A cysteine, set in a loop that leads into a helix bearing an arginine, marked the binding site on the target, a beta-lactamase hydrolase-like protein phosphatase-like domain-containing protein from Nevskiaceae.

Target sequence: MSTSQEIWLDIPNFCTPGTGLCTGGHPKPEQLMEAKEKGVRKIVNLCPPGETPGYNEGEIVKQLGMDYINIPIAGAADLSVENAKALAAAVADTCCGPILVHCASGNRVGALFALKAHFVEGKSVEAAIEDGRAHGLKAMEPVVRQLLGG

Starting minibinder, 67 residues: SLAEILKAIIEIAAEEGEDPDIMEKIADKVEPMVFMANDKDLSAEERAELIRMLFKLYDKIQERRRQ

Backbone model:
């Protein structure tokens, strides 16, 4: 039995939507180490710089030997087609190992994946929301529906 | 606004009483409000403090789920 693509991390709202991605809330430094040990090759952080108190996540991720990308999503204005395209580019290549996309609770991650599904991949609003849910969209769903349907 | 967010927290605490999921309910209410607020509704310092509170709530929620 192959075990290649499924990892688990004890972070808030952890999801494994398939295809070499995992999503969730904020990992602590110990969990970033665990992610590396479990094969994660890249961290995509949607938290604005300074939102995470006490350490520089980018420096830790790079010291662990993973790639790091920050796509800051601070508020509703940052849920944009430009940032959805940035996400699409950031997660396009999972051949070298799993990619973890995270924010504080996983909700901003799910929201941006919904925008990617709708605007970049051309999915219907309902299919895009379902894709967002697979990537952690929960409490933010009404915000995303307003953006996509309004 | 900060006042609207605090009112929402107080209402949840008053209405839910001893609900074991009260921290999740508070976080679910507050996070979208912080996200949708503009600079006139929340200052940068107010936003940062609310985000730190949310991180503490998520930590506590996760800790309880381990039990």
């Amino acid at each position: 039995m192959s075990t290649s693509q499924e990892i688990w991390l004890d972070i808030p709202n952890f999801c494994t939507p398939g295809t070499g991605l995992c999503t969730g809330g904020h990992p602590k430094p110990e969990q970033l180490m665990e992610a590396k040990e479990k094969g994660v090759r890249k961290i995509v952080n949607l938290c604005p710089p300074g939102e995470t108190p006490g350490y520089n996540e980018g420096e830790i991720v790079k010291q662990l030997g993973m790639d790091y990308i920050n796509i800051p999503i601070a508020g509703a204005a940052d849920l944009s087609v430009e940032n959805a395209k940035a996400l699409a580019a950031a997660v396009a290549d999972t051949c070298c190992g799993p990619i973890l996309v995270h924010c504080a609770s996983g909700n901003r991650v799910g929201a941006l994946f919904a925008l990617k599904a709708h605007f970049v991949e051309g999915k219907s609003v309902e299919a895009a929301i379902e894709d967002g849910r697979a990537h952690g969209l929960k409490a933010m769903e009404p915000v995303v529906r307003q953006l996509l349907g309004g | 606004s900060l006042a609207e967010i605090l009112k929402a927290i107080i209402e949840i605490a008053a209405e839910e009483g001893e609900d074991p999921d009260i921290m999740e309910k508070i976080a679910d209410k507050v996070e979208p409000m912080v996200f949708m607020a503009n600079d006139k509704d929340l200052s940068a310092e107010e936003r940062a403090e609310l985000i730190r509170m949310l991180f503490k709530l998520y930590d506590k929620i996760q800790e309880r789920r381990r039990q």

Every structure and outcome described here was predicted computationally, and none was tested by experiment.

The binder began with two helices against the surface around target Cys103. On helix 2, Phe35 sat in a largely nonpolar pocket, with Pro32 and Met36 alongside. On helix 3, Ile51, Phe55 and Tyr58 covered target loops, while Asp59, Gln62 and Arg66 made polar contacts. Each round altered the best design so far, called the parent.

## Round 1: M36P

With M36P, predicted affinity fell sharply. Binder Met36 had rested on target Ala76 and Val143, and the variant could not be placed reliably. Proline lacks a backbone amide hydrogen and probably distorted this part of helix 2.

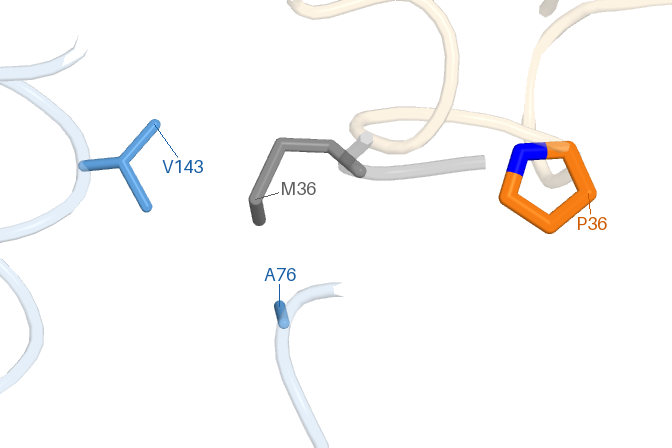
M36P overlaid on the parent's pose, with the old side chain gray, the new one orange, and target Ala76 and Val143 blue. In every panel, a dashed line is a polar contact in that particular model; the text follows the consensus of the predictions, so the two can differ.

## Round 2: F35H, Y58M, D59A

F35H, Y58M and D59A together were a large predicted regression. No dependable binding pose emerged. The substitutions put a polar ring in the pocket, replaced the tyrosine lying on target Ala104 and Ser105, and removed a salt bridge to target Lys28. Any of these could have been responsible.

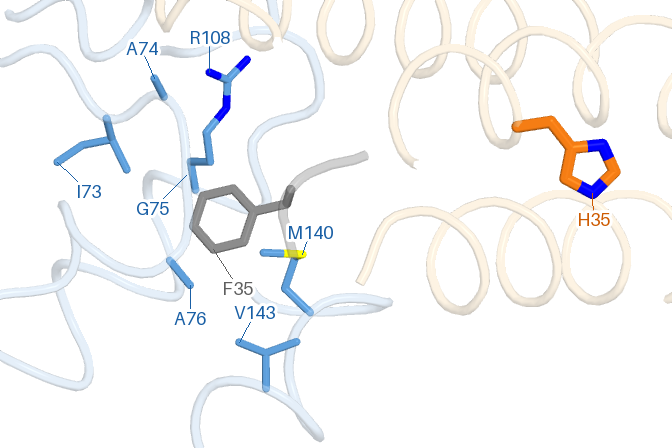
F35H on the parent's pose, among target Ile73, Ala76, Arg108 and Met140.

## Round 3: E31K, I51R, R66Y

Engineering in E31K, I51R and R66Y gave a much looser predicted partner, of uncertain orientation. Binder Glu31 had hydrogen-bonded to target Ser105, Ile51 had touched target Glu51, and Arg66 had paired with target Asp10. Changing the charge at all three positions may have spoiled the electrostatic match.

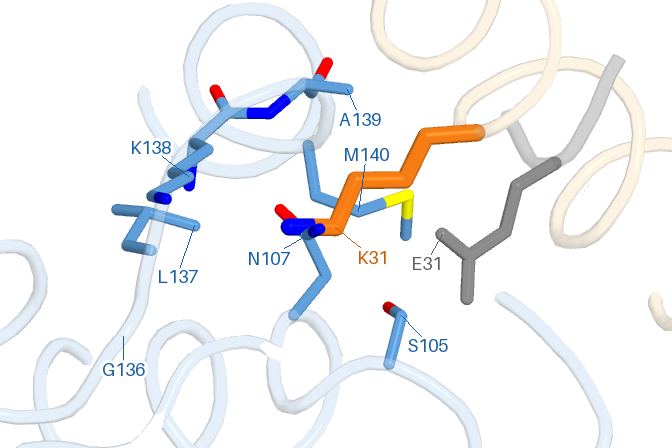
E31K on the parent's pose, near target Ser105, Lys138 and Met140.

## Round 4: I51T

In the presence of I51T, modelled binding appeared essentially unaffected, and the parent was retained. Threonine lay against target Glu51 as isoleucine had, suggesting that this contact did not require a large hydrophobic side chain.

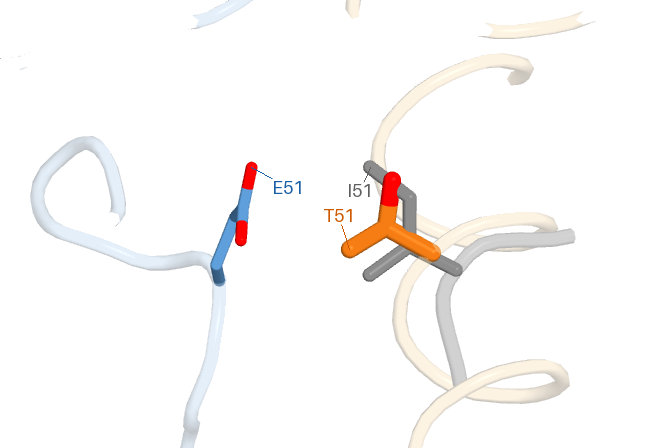
I51T beside target Glu51.

## Round 5: F35V, I51L, Y58F

With F35V, I51L and Y58F, affinity was expected to drop steeply. The complex was poorly defined. Valine was perhaps too short to fill the pocket between target Ile73 and Met140, although the reshaping of binder position 51 and the lost hydroxyl at 58 could also have contributed.

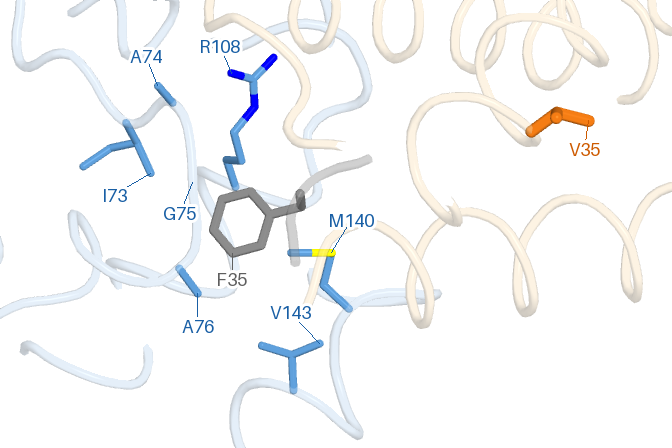
F35V on the parent's pose, facing target Ile73, Met140 and Val143.

## Round 6: F35S, Y58L, Q62D

F35S, Y58L and Q62D amounted to a major computed setback, with no trustworthy pose. Serine offered the pocket little nonpolar surface, and leucine removed the ring over target Ala104. Binder Gln62 had hydrogen-bonded to target Asp10, which an aspartate would probably repel.

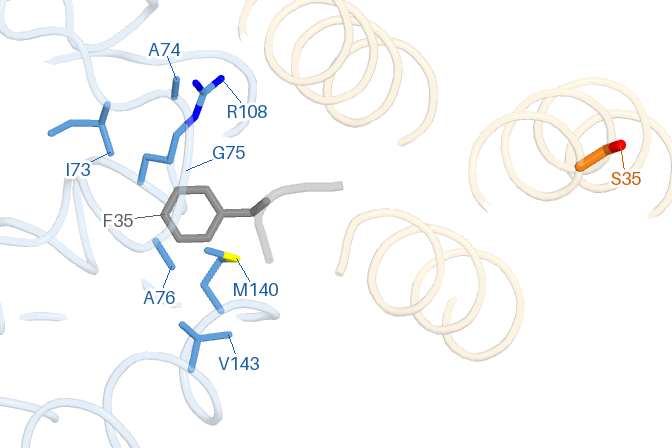
F35S on the parent's pose, with target Ala76, Arg108 and Met140.

## Round 7: F35M, R47A, Q62E

Once given F35M, R47A and Q62E, the binder was predicted to be a looser partner, and its placement was doubtful. Methionine kept binder position 35 hydrophobic but made it more flexible, and binder Arg47 had only grazed target Ala74. The new glutamate may have been unwelcome beside target Asp10.

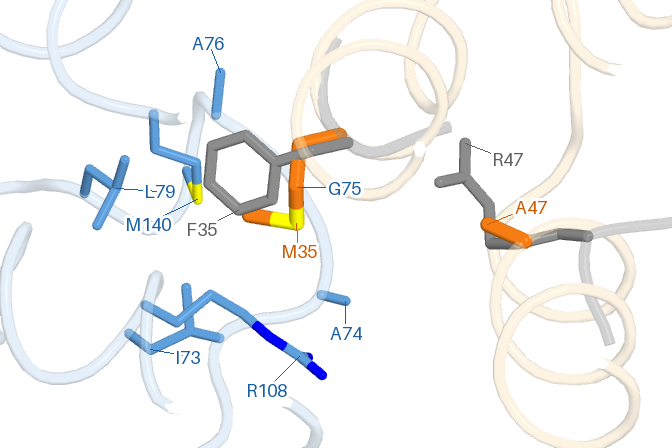
F35M and R47A with target Ala74, Leu79 and Met140.

## Round 8: E31D, Q62K, R66K

With E31D, Q62K and R66K present, computed binding appeared greatly diminished. Lysines might seem suited to target Asp10, but no convincing complex formed. Geometry may have mattered as well as charge: aspartate has less reach toward target Ser105, and lysine cannot reproduce the hydrogen bonding of glutamine or arginine.

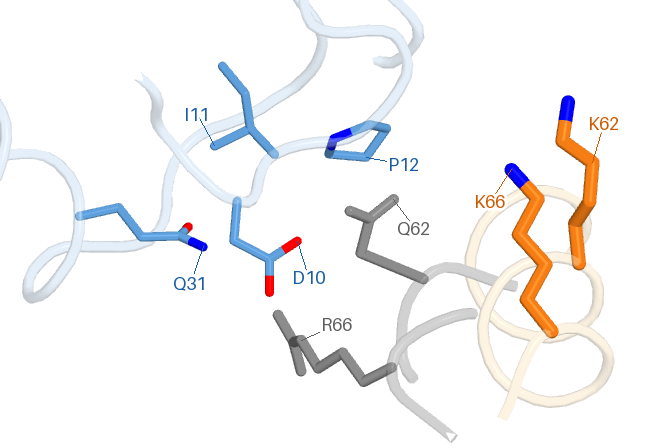
Q62K and R66K on the parent's pose, near target Asp10, Ile11 and Pro12.

## Round 9: E31T, Y58Q, Q62I

After E31T, Y58Q and Q62I, predicted affinity decreased greatly, and the pose was unresolved. Binder Glu31 and Tyr58 had both met target Ser105, so that loop probably lost support. Isoleucine, meanwhile, could not supply glutamine's side-chain hydrogen bond to target Asp10.

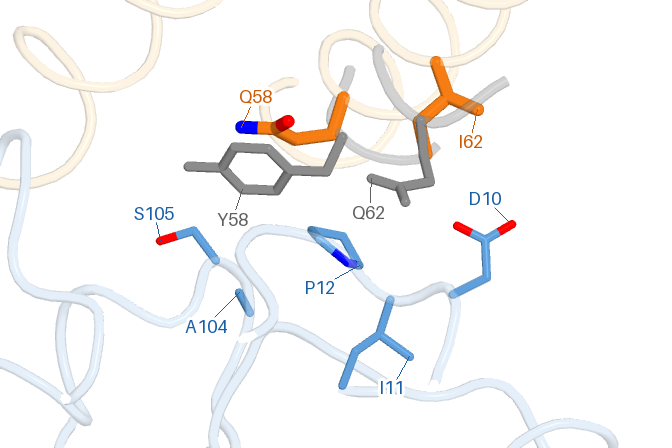
Y58Q and Q62I on the parent's pose, with target Asp10, Ala104 and Ser105.

## Round 10: F35E, M36V, F55H, R66N

The set F35E, M36V, F55H and R66N was a severe predicted regression, lacking a reliable pose. Burying a carboxylate in the pocket and giving up the salt bridge to target Asp10 were plausible costs. The effects of valine near target Val143 and histidine near target Glu51 could not be separated from them.

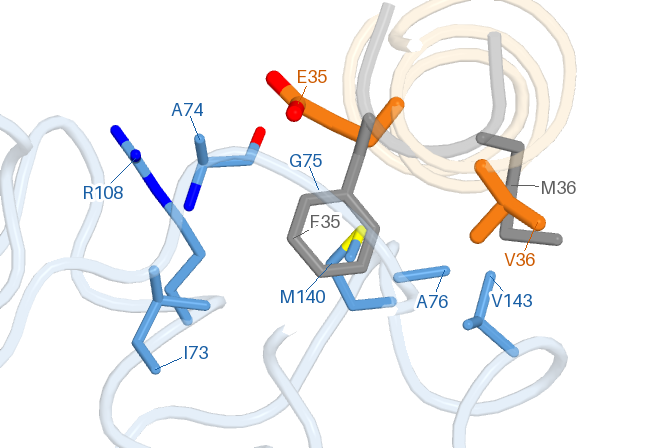
F35E and M36V on the parent's pose, with target Ala76, Met140 and Val143.

## Round 11: F55H

Engineered in alone, F55H made the binder a much tighter predicted partner, and this variant became the parent. Histidine preserved phenylalanine's contacts with target His26, Glu51 and Ala104 and added a hydrogen bond to that glutamate. A polar ring apparently suited this polar patch, a benefit that the other substitutions in round 10 had hidden.

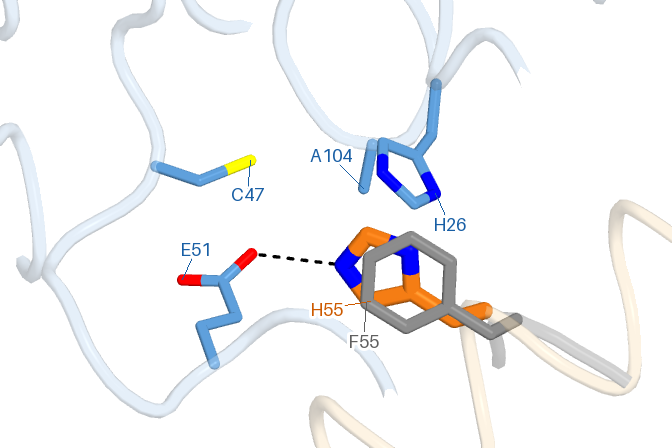
F55H among target His26, Cys47, Glu51 and Ala104.

## Round 12: F35L, M36D, A48L

In the presence of F35L, M36D and A48L, modelled binding appeared greatly enhanced, and all three were carried forward. Binder Leu48 reached target Gly50 and Glu51, where alanine had made no lasting contact. Leu35 touched less of the pocket but kept the backbone hydrogen bond to target Ala76, and Asp36 retained methionine's neighbours.

Elsewhere, binder Arg52 gained a hydrogen bond to the backbone of target Gly50, and Glu24 a salt bridge to target Lys138, while binder Glu31, Gln62 and Arg66 lost some packing. The broader hold around target Gly50 was a plausible explanation, though no substitution was tested alone.

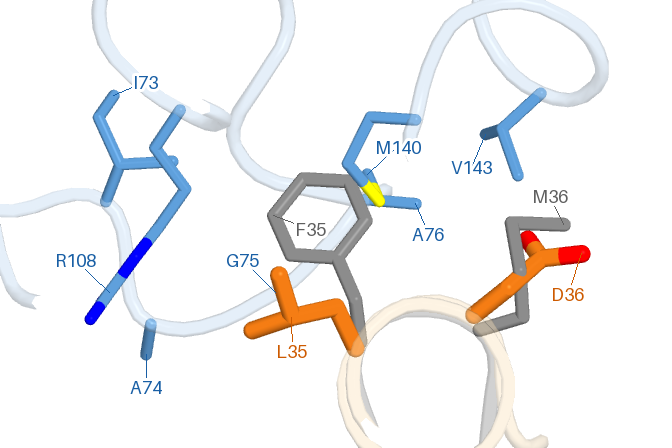
F35L and M36D with target Gly75, Ala76, Met140 and Val143.

## Round 13: R47K, L48I, Y58F, D59R

With R47K, L48I, Y58F and D59R, expected affinity fell far below the parent's, and no pose was convincing. Binder Arg59 may have repelled target Lys28, and beta-branched Ile48 may have fitted poorly against target Gly50. The binder also lost a hydroxyl near target Ser105, whereas its Arg47 had been only marginally involved.

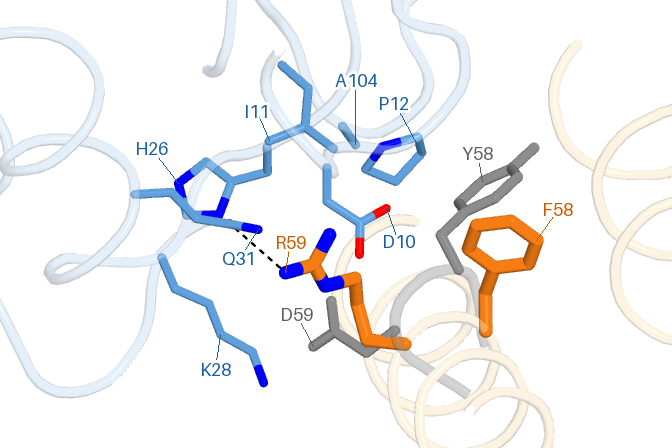
D59R and Y58F near target His26, Lys28 and Ala104.

## Round 14: L35F, I51A, H55F

L35F, I51A and H55F marked a large step back in the prediction. Binder Phe35 regained its broad pocket contacts and Ala51 still met target Glu51, but Phe55 lost the hydrogen bond to that glutamate and the contact with target Ala104. Given round 11, removing the histidine was the likeliest cause.

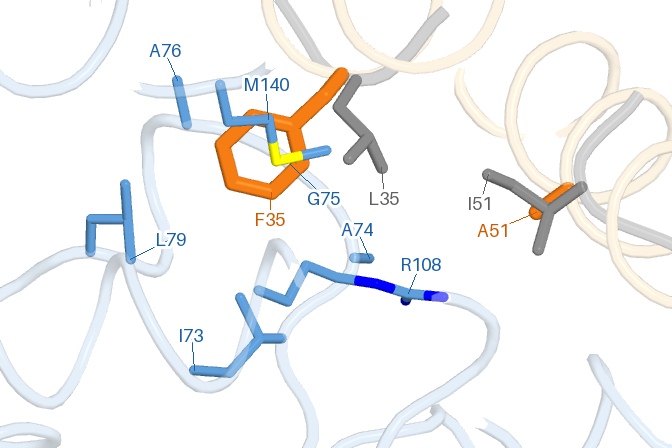
L35F and I51A, with target Ile73, Leu79 and Arg108.

## Round 15: L48Y

Introducing L48Y produced a far looser predicted partner. Tyrosine settled against target Pro48, giving up leucine's contacts with target Gly50 and Glu51. The ring was probably too bulky to lie along the loop as leucine had.

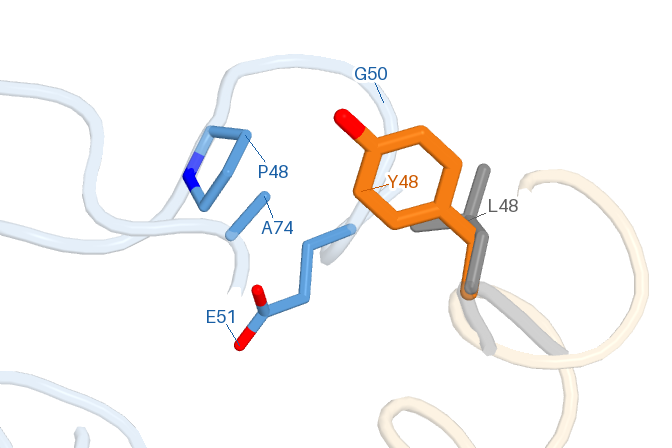
L48Y beside target Pro48, Gly50 and Glu51.

## Round 16: A14M, P32V, D36I, I51G

With A14M, P32V, D36I and I51G in place, computed binding appeared enhanced, giving a new parent. Binder Val32 touched target Met140 as well as Ala139, and Ile36 offered target Val143 a nonpolar neighbour in place of a charge, though it no longer met target Ala76. Gly51 scarcely reached target Glu51, and Met14, on helix 1, made no steady contact.

Binder Glu31 also gained a salt bridge to target Arg108, which binder Leu35 no longer touched. Better hydrophobic matching and removal of a helical proline may both have helped, but the gain belonged to the group.

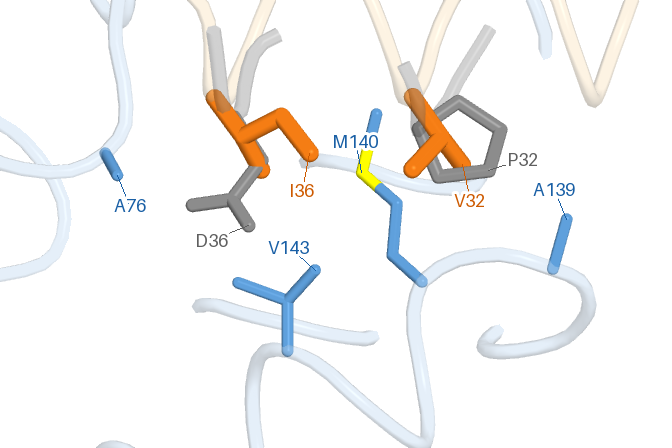
P32V and D36I with target Ala76, Ala139, Met140 and Val143.

## Round 17: V34I

With V34I, predicted affinity stayed about level, so the parent stood. Both side chains merely brushed target Ala74, and the extra carbon apparently found nothing useful to cover.

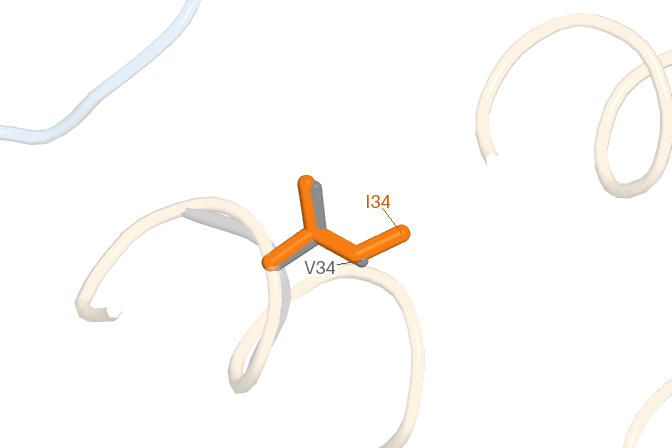
V34I, with no target residue near enough to be drawn.

## Round 18: E24M, L48F, Q62I

E24M, L48F and Q62I registered as a predicted regression. Binder Met24 lost the salt bridge to target Lys138, although binder Asp28 took it over. Phe48 shifted onto target Pro48, as tyrosine had. Ile62 still touched target Pro12 but lost the hydrogen bonds to target Asp10 and the Ile11 backbone. Each loss could have contributed.

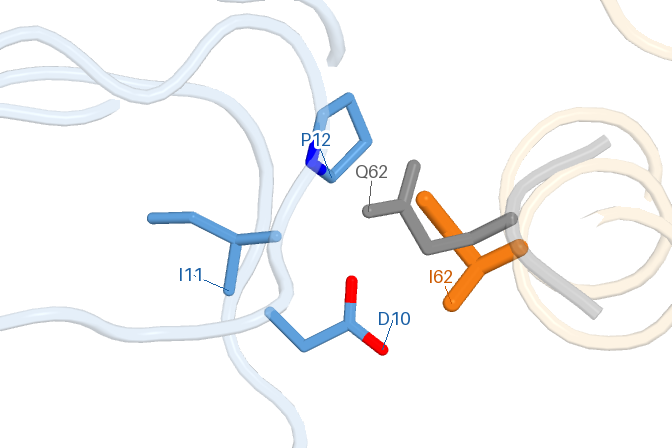
Q62I beside target Asp10, Ile11 and Pro12.

## Round 19: I5E, L35F, N38S

Built with I5E, L35F and N38S, the binder was predicted to be an essentially unchanged partner, and the parent was kept. Binder positions 5 and 38 had no persistent contact before or after. Phe35 extended to target Ile73, Ala74 and Arg108, but binder Glu31 lost its salt bridge to that arginine, perhaps cancelling the benefit.

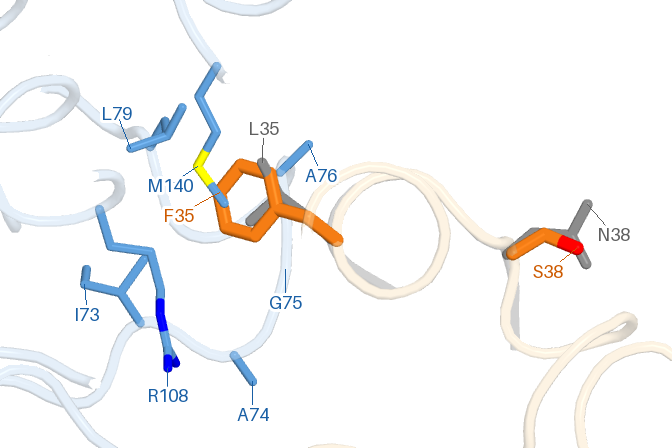
L35F and N38S with target Ile73, Ala74 and Arg108.

## What the target favored

The best design came from round 16 and was predicted to bind far better than the start. It carried A14M, P32V, F35L, M36I, A48L, I51G and F55H.

Final sequence: SLAEILKAIIEIAMEEGEDPDIMEKIADKVEVMVLIANDKDLSAEERLELGRMLHKLYDKIQERRRQ

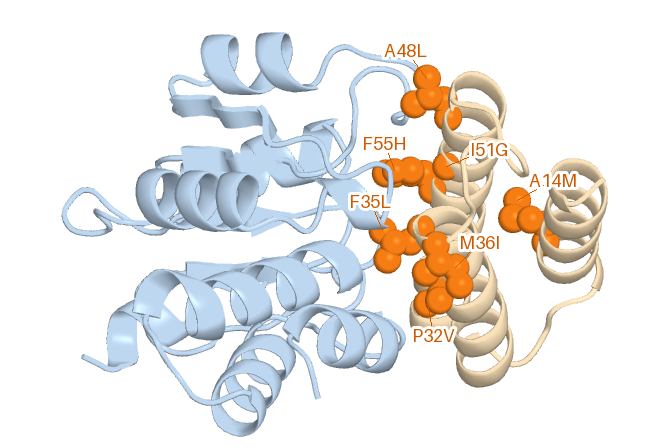
The final complex, with the target pale blue, the binder pale orange, and side chains that differ from the start as orange spheres.

On binder helix 2, the predictions favored leucine or phenylalanine at position 35, with its backbone hydrogen-bonded to target Ala76. The best design flanked it with aliphatic residues at 32 and 36 and used glutamates at 24 and 31 to meet target Lys138 and Arg108.

On helix 3, the clearest preferences were histidine at 55, hydrogen-bonded to target Glu51, and leucine at 48, against the same loop. Binder Arg52, Tyr58, Asp59, Gln62 and Arg66 completed the interface, though none was tested singly. Binder positions 34 and 51 tolerated change.

The predictions disfavored proline at binder position 36, aromatic rings at 48 and phenylalanine at 55. On the weaker evidence of combined substitutions, they also argued against small or polar residues at 35 and against disturbing the hydrogen bonds to target Asp10 and Ser105.